Mutating a minibinder against Cgi121

The target is the KEOPS complex subunit Cgi121 from an unclassified euryarchaeote: MEDQAAVKSHHIKAWRISIRKGEARRVMSEVVAKAAEDGAQVLVLRSDMVFGLDHLRAAYCHARDAIEGGRGASNSISMETLLYASGERQLGAAIKKMTVDDSTQEMVVAWLGESGLEPALGWTALSDSDPGPDVESLKKFGISEQELRTVAPGREAELILEKVAAVDVLKK

The starting design is a 65-residue minibinder: MSRDEEIQRFAEEMAEELKEAGVDDIQWVLPPVKEAARADLDIGDDVLDALVRRIEAIHDELRRE

Backbone model:
């Protein structure tokens, strides 16, 4: 038998999508409707709050483990993943931080599970690493200047993963 | 607690949390909210639609206050 941990690790597929201002709701609605048709779950997230595919993978794995262990804040894999990805302990704060709005011109669509949508023309798949987010995005996420000083340049994404893991300790 | 009371409590708690977080337009957040409701309340689409309307109504009321 192949390495069960590697085979059982959940793949999250994600794409960055450029959109015209004012189109975010339509695009979100189309993606959500397609996921519903396919019996799947999908997240539509602010691009500046997604710090790479590893960020989303870590969030999904924590969410899946929490639900399977009976300790999730919700039984919904999409809501639980959003909570972990946000680093917040309250669902409302997680939702506010991570969710697109009328001004959005770039979003991330994340397919939660082992199969996914066929990407539409013009979607760019997230791969092993994205260009790192700028300091302003890290600060919006909740990474302090003091925390930034604790890691070597180029390793700022490790702080995001720490915030994701810390959600277990902070959940009510 | 009756089933209807569970549904009402979910709607009140979700609307309050969204208001506290400063969410102005809940249409942007309905997808994960609906999936949470399905999973947590074990409800079908008709009940879910009514629940969504309840959340919208409570949230609108909270915003006016």
């Amino acid at each position: 038998m192949e390495d069960q941990a590697a085979v059982k690790s959940h793949h999250i597929k994600a794409w960055r999508i450029s959109i015209r201002k004012g189109e975010a709701r339509r695009v979100m609605s189309e993606v959500v409707a397609k996921a519903a048709e396919d019996g799947a779950q999908v997240l539509v997230l602010r691009s500046d709050m997604v710090f790479g595919l590893d960020h989303l993978r870590a969030a999904y794995c924590h969410a899946r483990d929490a639900i399977e262990g009976g300790r999730g804040a919700s039984n919904s894999i999409s809501m639980e993943t959003l909570l972990y990805a946000s680093g917040e302990r309250q669902l409302g704060a997680a939702i506010k931080k991570m969710t697109v709005d009328d001004s959005t011109q770039e979003m991330v669509v994340a397919w939660l599970g082992e199969s996914g949508l066929e990407p539409a023309l013009g979607w760019t798949a997230l791969s092993d690493s994205d260009p790192g987010p700028d300091v302003e995005s890290l600060k919006k996420f909740g990474i302090s200047e003091q925390e930034l000083r604790t890691v070597a340049p180029g390793r700022e994404a490790e702080l995001i993963l720490e915030k994701v893991a810390a959600v277990d300790v902070l959940k009510k | 607690m009756s089933r209807d009371e569970e549904i009402q409590r979910f709607a009140e708690e979700m609307a309050e949390e969204l208001k506290e977080a400063g969410v102005d337009d809940i249409q942007w957040v309905l997808p994960p909210v609906k999936e949470a409701a399905r999973a947590d309340l074990d409800i079908g689409d008709d009940v879910l639609d009514a629940l969504v309307r309840r959340i919208e109504a409570i949230h609108d009321e909270l915003r006016r206050e």

The site is mostly helical. The binder's first helix lies against target Leu91, Gly92 and Ile95, and the following loop meets target Lys96 and Arg25. The second helix runs from target Met28 and Val100 past Met79 to a polar loop at Ser74 to Ser76. All structures and binding outcomes here are computed estimates; none has been measured. Each variant is compared with the parent, the best design up to that point.

D25V is strongly disfavored by the calculation. Binder Asp25 forms a salt bridge with target Arg25, which valine only grazes, and binder Glu17 loses its hydrogen bond to the target Leu91 backbone. Removing the charge beside an arginine plausibly contributes.

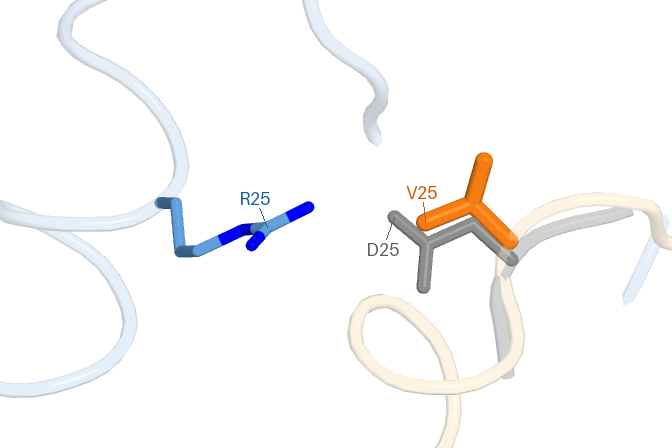
D25V beside target Arg25, with the old side chain gray, the new one orange and target residues blue. Each close-up shows one of several predicted models, with close polar atoms joined by dashes; some don't hold up in repeat predictions, and the text doesn't count them.

With A21D, predicted binding is greatly reduced. Binder Ala21 rests against target Gly92, whereas the aspartate variant cannot be placed reliably. A glycine lets another helix approach closely, probably leaving little room for a larger, charged group.

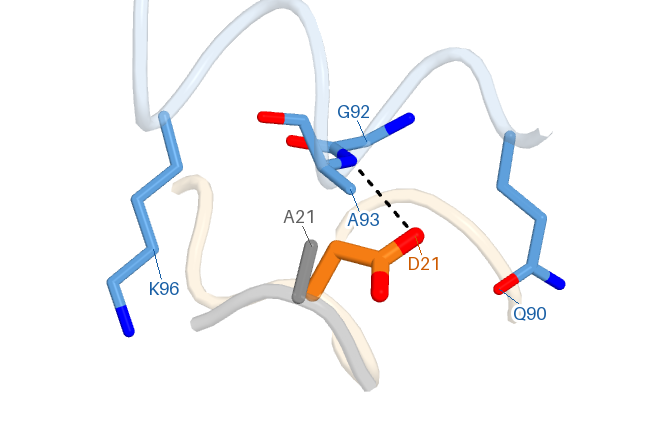
A21D with target Gln90, Gly92, Ala93 and Lys96.

G22S is predicted to be very harmful. The backbone of binder Gly22 hydrogen-bonds to target Lys96, and with serine the binding mode becomes uncertain. The loop may need a backbone conformation that comes easily only to glycine.

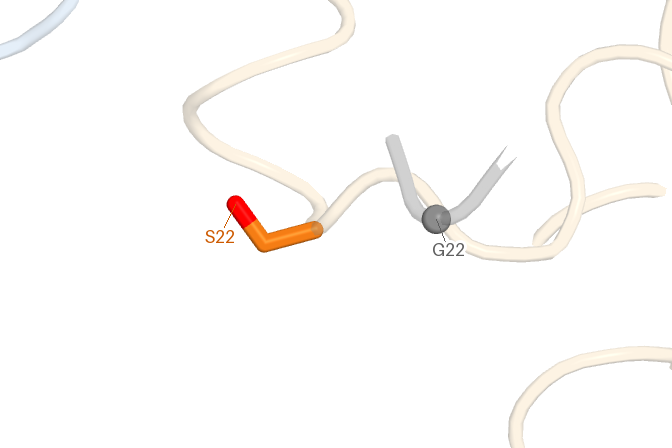
G22S laid onto the parent's pose, with no target residue close enough to draw.

The calculation strongly disfavors L18W+Q27E+A36L. In the parent, binder Leu18 touches target Ile95, Ala36 touches target Met79, and Gln27 is peripheral. No dependable complex emerges. Added bulk could crowd either contact, but the mutations cannot be judged separately.

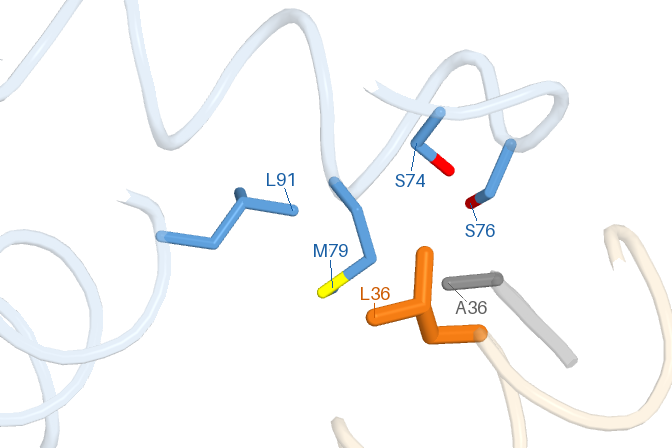
A36L with target Ser74, Ser76, Met79 and Leu91.

V23E+W28F+V29I greatly reduces predicted binding and leaves the docking unresolved. Binder Val23 had leaned on target Lys96, Val29 on target Ile95 and Thr99, and Trp28 on the patch around target Met28 and Val100. Three nonpolar contact residues change together, so none can be singled out.

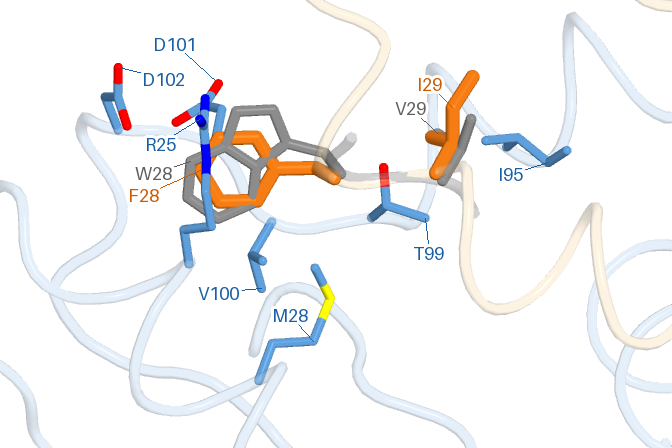
W28F and V29I with target Arg25, Met28, Ile95, Thr99 and Val100.

W28E is predicted to be helpful and becomes the parent. Tryptophan covers target Ala24, Arg25, Met28 and Val100 to Asp102, while glutamate just brushes Arg25 and Val100. Binder Met14 gains target Ile95, Glu17 gains Gln90, and Leu18 moves from Ile95 to Gly92. The binder's Asp25 salt bridge and Gly22 hydrogen bond disappear, so neither is indispensable. The first helix may sit better, but the contacts do not clearly explain the gain.

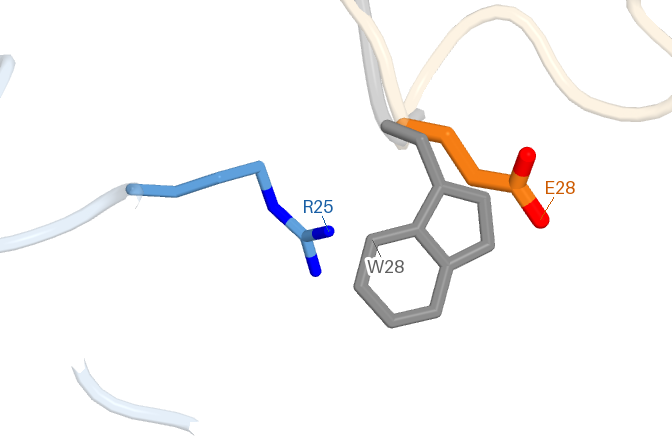
W28E near target Arg25, with the old binder laid onto the new pose.

E28L+V33I+E35K is heavily disfavored by the calculation. Binder positions 28 and 33 remain marginal contacts. Lys35 keeps the glutamate's contact with target Met79 and adds a hydrogen bond to target Gln41. Nothing there accounts for the loss, although removing two acidic groups and adding a basic one could matter.

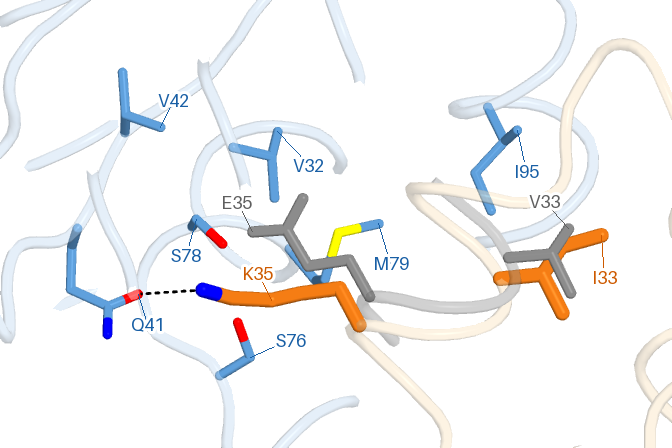
E35K and V33I with target Val32, Gln41, Met79 and Ile95.

For V23Y, predicted binding is sharply reduced. Binder Val23 lies against target Lys96, and the tyrosine variant finds no convincing placement. The ring may be too large for this loop position.

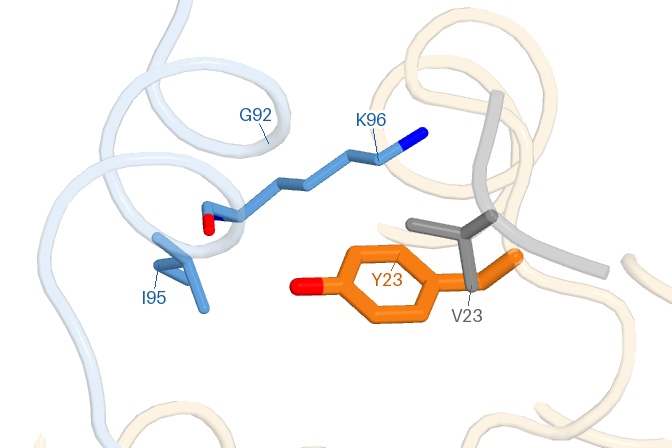
V23Y with target Gly92, Ile95 and Lys96.

P31I+P32A+A39G is predicted to be very harmful, with no trustworthy model of the complex. Both binder prolines had touched target Met28, Pro32 also reached target Ile95, and Ala39 met target Ser76. Replacing prolines and introducing glycine could alter the helix itself as well as its contacts.

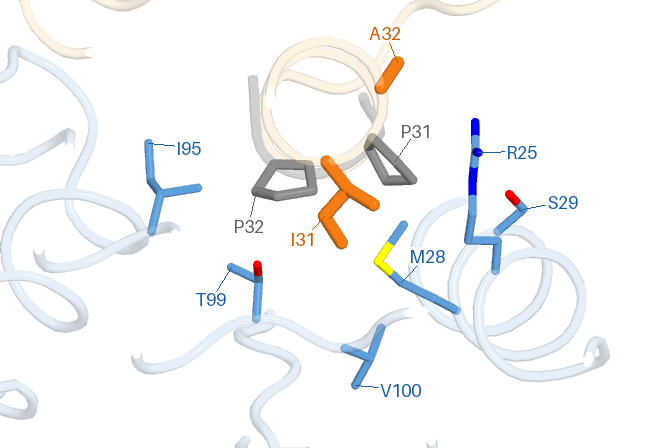
P31I and P32A with target Arg25, Met28, Ile95 and Thr99.

M14L reduces predicted binding. Binder Met14 nestles against target Ile95, while leucine makes only glancing contact with it and Gly92. Methionine's longer, flexible chain seems to fit better.

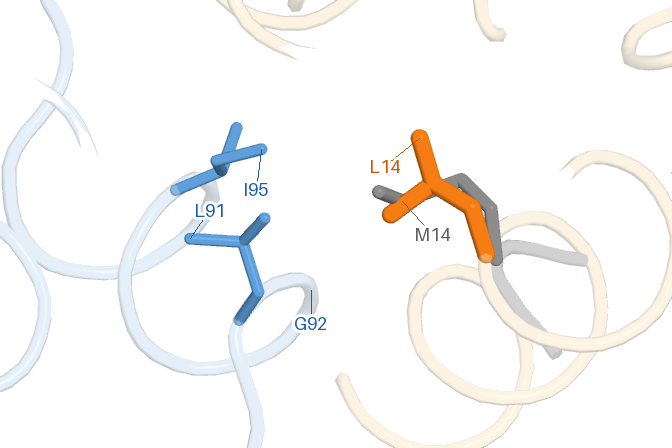
M14L with target Leu91, Gly92 and Ile95.

The calculation disfavors M14W+Q27E+P31G. Binder Trp14 broadens the contact from target Ile95 to Leu91 and Gly92, but Gly31 gives up target Met28, and position 27 stays peripheral. The binder also loses the Glu17 hydrogen bond to target Leu91, the Leu18 contact with Gly92 and the Ala36 contact with Met79. These losses may outweigh the extra surface at position 14.

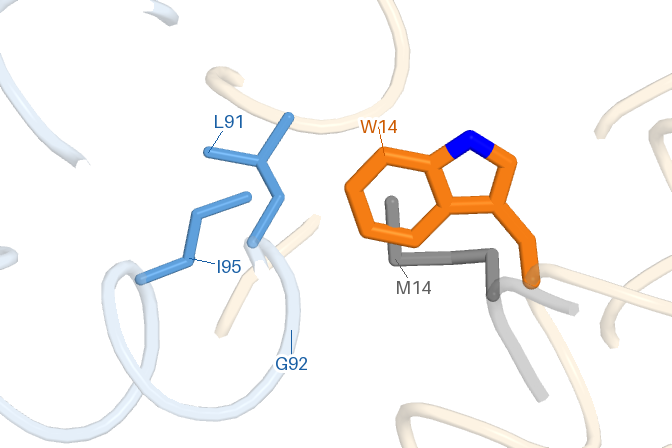
M14W with target Leu91, Gly92 and Ile95.

With E17A+E28F+V47E, predicted binding is improved, and all three mutations are carried forward. Binder Phe28 covers the patch that tryptophan once occupied. Ala17 trades hydrogen bonds to the target backbone for nonpolar contact with Leu91, and position 47 stays off the interface. The pose shifts: binder Leu18 and Ala21 meet target Ile95, which Met14 leaves, and Val23 leaves target Lys96. The restored aromatic contact is an attractive explanation, but it is not isolated here.

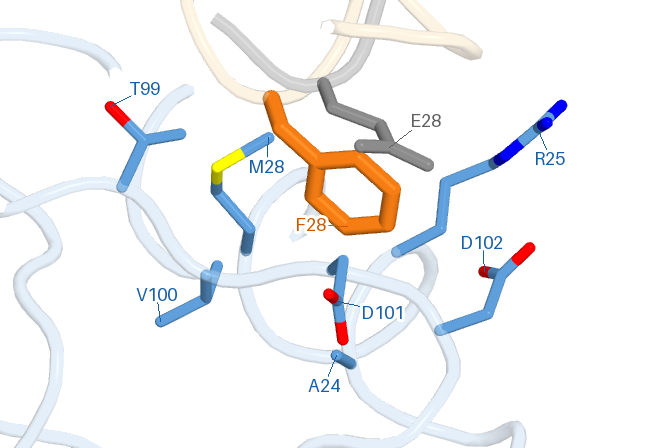
E28F with target Ala24, Arg25, Met28 and Val100 to Asp102, the old binder laid onto the new pose.

E35Q is predicted to be very harmful. Binder Glu35 lies against target Gln41, whereas glutamine hydrogen-bonds to target Ser78 and the Val42 backbone. Farther away, the binder's loop regains target Lys96, but Ala17 loses Leu91 and Ala21 loses Ile95 and Lys96. The new hydrogen bonds may come at the expense of the first helix's fit.

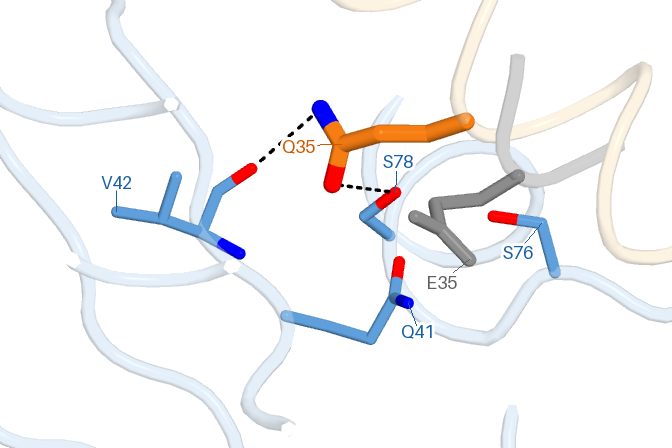
E35Q with target Gln41, Val42, Ser76 and Ser78.

F28R is strongly disfavored by the calculation, and the binder's position becomes uncertain. The ring covering target Met28 and Val100 is gone. Since glutamate was accommodated here, lost packing is probably not the whole story; a positive charge beside target Arg25 may be unwelcome despite the nearby aspartates.

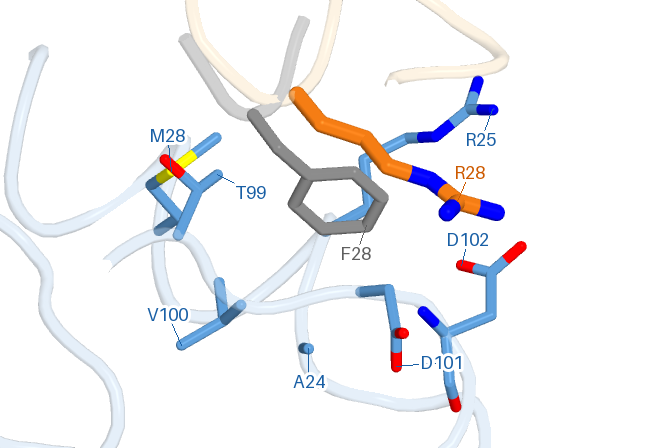
F28R laid onto the parent's pose, with target Arg25, Met28, Val100, Asp101 and Asp102.

P32L improves predicted binding and gives the new parent. Binder Pro32 touches target Leu43, Ser78 and Met79; leucine keeps the latter two and exchanges Leu43 for Leu82. Binder Met14 gains target Met79, and Asp25 no longer crowds the like charge of target Asp102, although the Leu18 and Glu35 contacts fade. Leucine probably fills this hydrophobic surface better, and it restores a backbone NH to the helix.

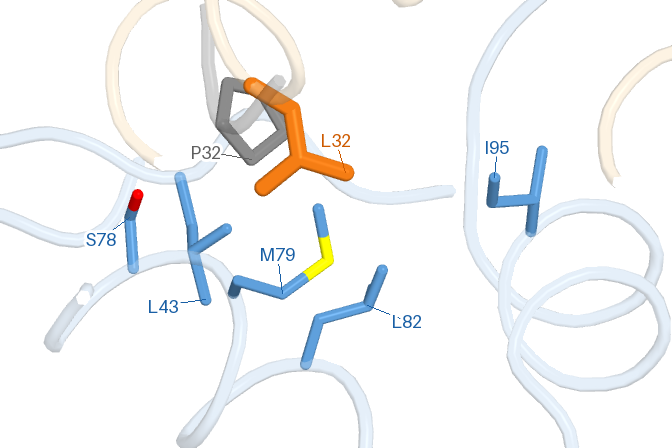
P32L with target Leu43, Ser78, Met79, Leu82 and Ile95.

Predicted binding is much reduced by E35D+A36L+A39S. Binder Asp35 gains a hydrogen bond to target Ser78, Leu36 adds target Ser76 to its Met79 contact, and Ser39 keeps the alanine's neighbors. However, binder Met14 loses target Met79, Ala17 loses Leu91, and Asp40 loses its hydrogen bond to Ser74. The local gains may dislodge the rest of the interface.

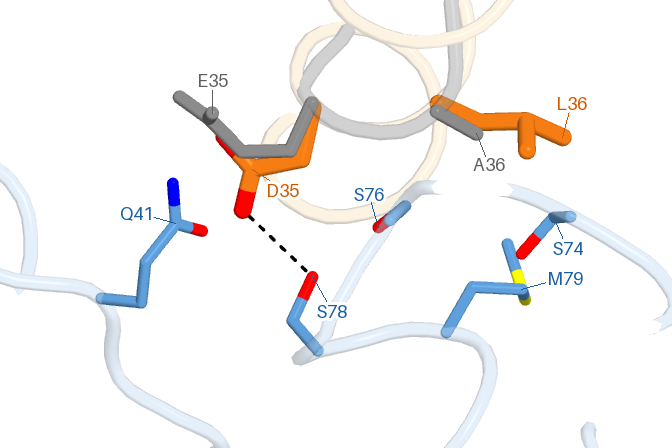
A36L and E35D with target Gln41, Ser74, Ser76, Ser78 and Met79.

The calculation strongly disfavors L18D+E35I+A36R, which yields no reliable complex. Binder Leu18 and Glu35 contact the target only lightly in the parent, while Ala36 sits against target Met79. Arginine could crowd that methionine, or aspartate could destabilize the first helix; the combination cannot tell us which matters.

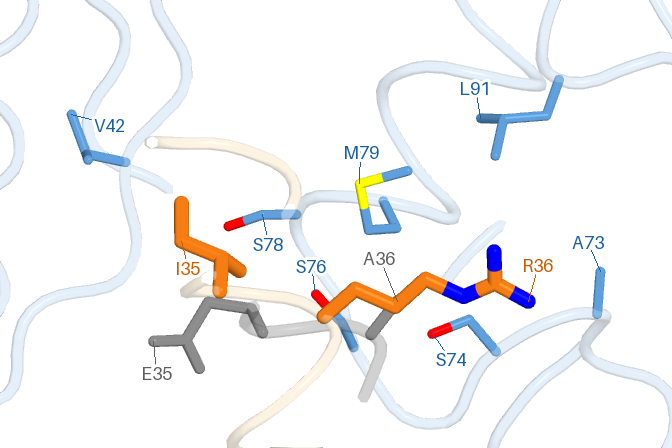
A36R and E35I with target Val42, Ser74, Ser76, Ser78 and Met79.

A36S leaves predicted binding essentially unchanged, and the parent is kept. Serine preserves the alanine's contact with target Met79, though binder Met14 loses its own. A small side chain seems sufficient here, even a polar one.

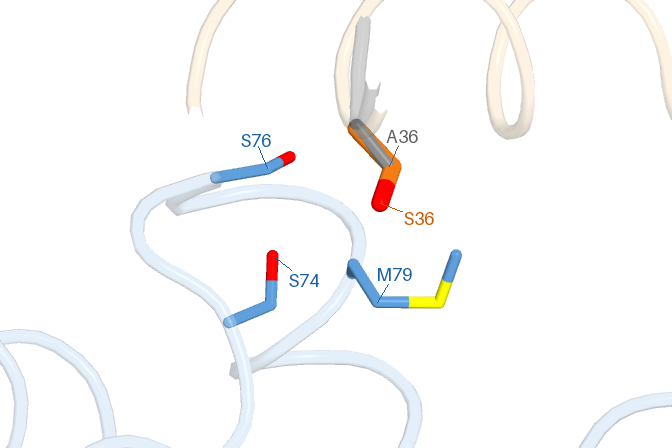
A36S with target Ser74, Ser76 and Met79.

The best design is the P32L variant, which differs from the start by E17A+W28F+P32L+V47E. Its interface is modelled with confidence, and its predicted binding is greatly improved over the starting design: MSRDEEIQRFAEEMAEALKEAGVDDIQFVLPLVKEAARADLDIGDDELDALVRRIEAIHDELRRE

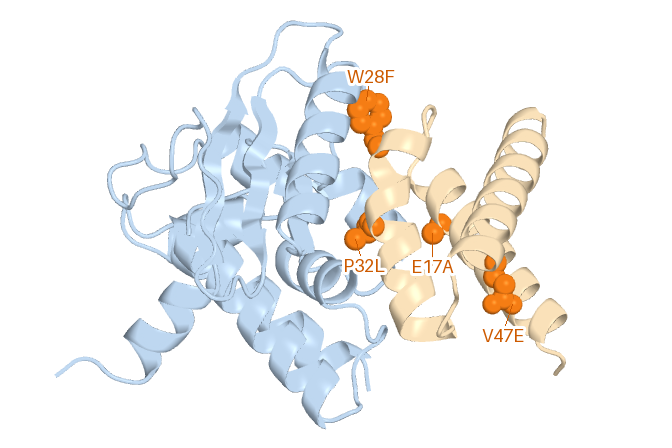
The final complex, with the target pale blue, the binder pale orange and side chains that differ from the start as orange spheres.

For this target, the predictions favor a largely nonpolar interface with polar contacts at its edges. On the binder's second helix, that means leucine at 32 against target Met79 and Leu82, with Val29 on target Ile95 and Pro31 on target Met28 and Val32. Phenylalanine at 28 covers target Met28 and Val100 in the best design, though the result with glutamate shows that a ring is not obligatory. Small residues at binder positions 36 and 39 lie against target Met79 and Ser76.

On the binder's first helix, the favored arrangement has methionine at 14 reaching target Met79 and Leu91, and alanines at 17 and 21 close to target Leu91, Gly92 and Ile95. At the edges, binder Asp25 pairs with target Arg25, and Asp40 hydrogen-bonds to target Ser74 and the Asn75 backbone.

The predictions argue for keeping binder Gly22, Asp25 and Glu35, and against aspartate at 21, tyrosine at 23, arginine at 28 and leucine at 14. Large residues at 36 also appear only in disfavored variants, though always alongside other mutations. An added hydrogen bond is not enough to improve predicted binding here, particularly when the first helix loses contact in exchange.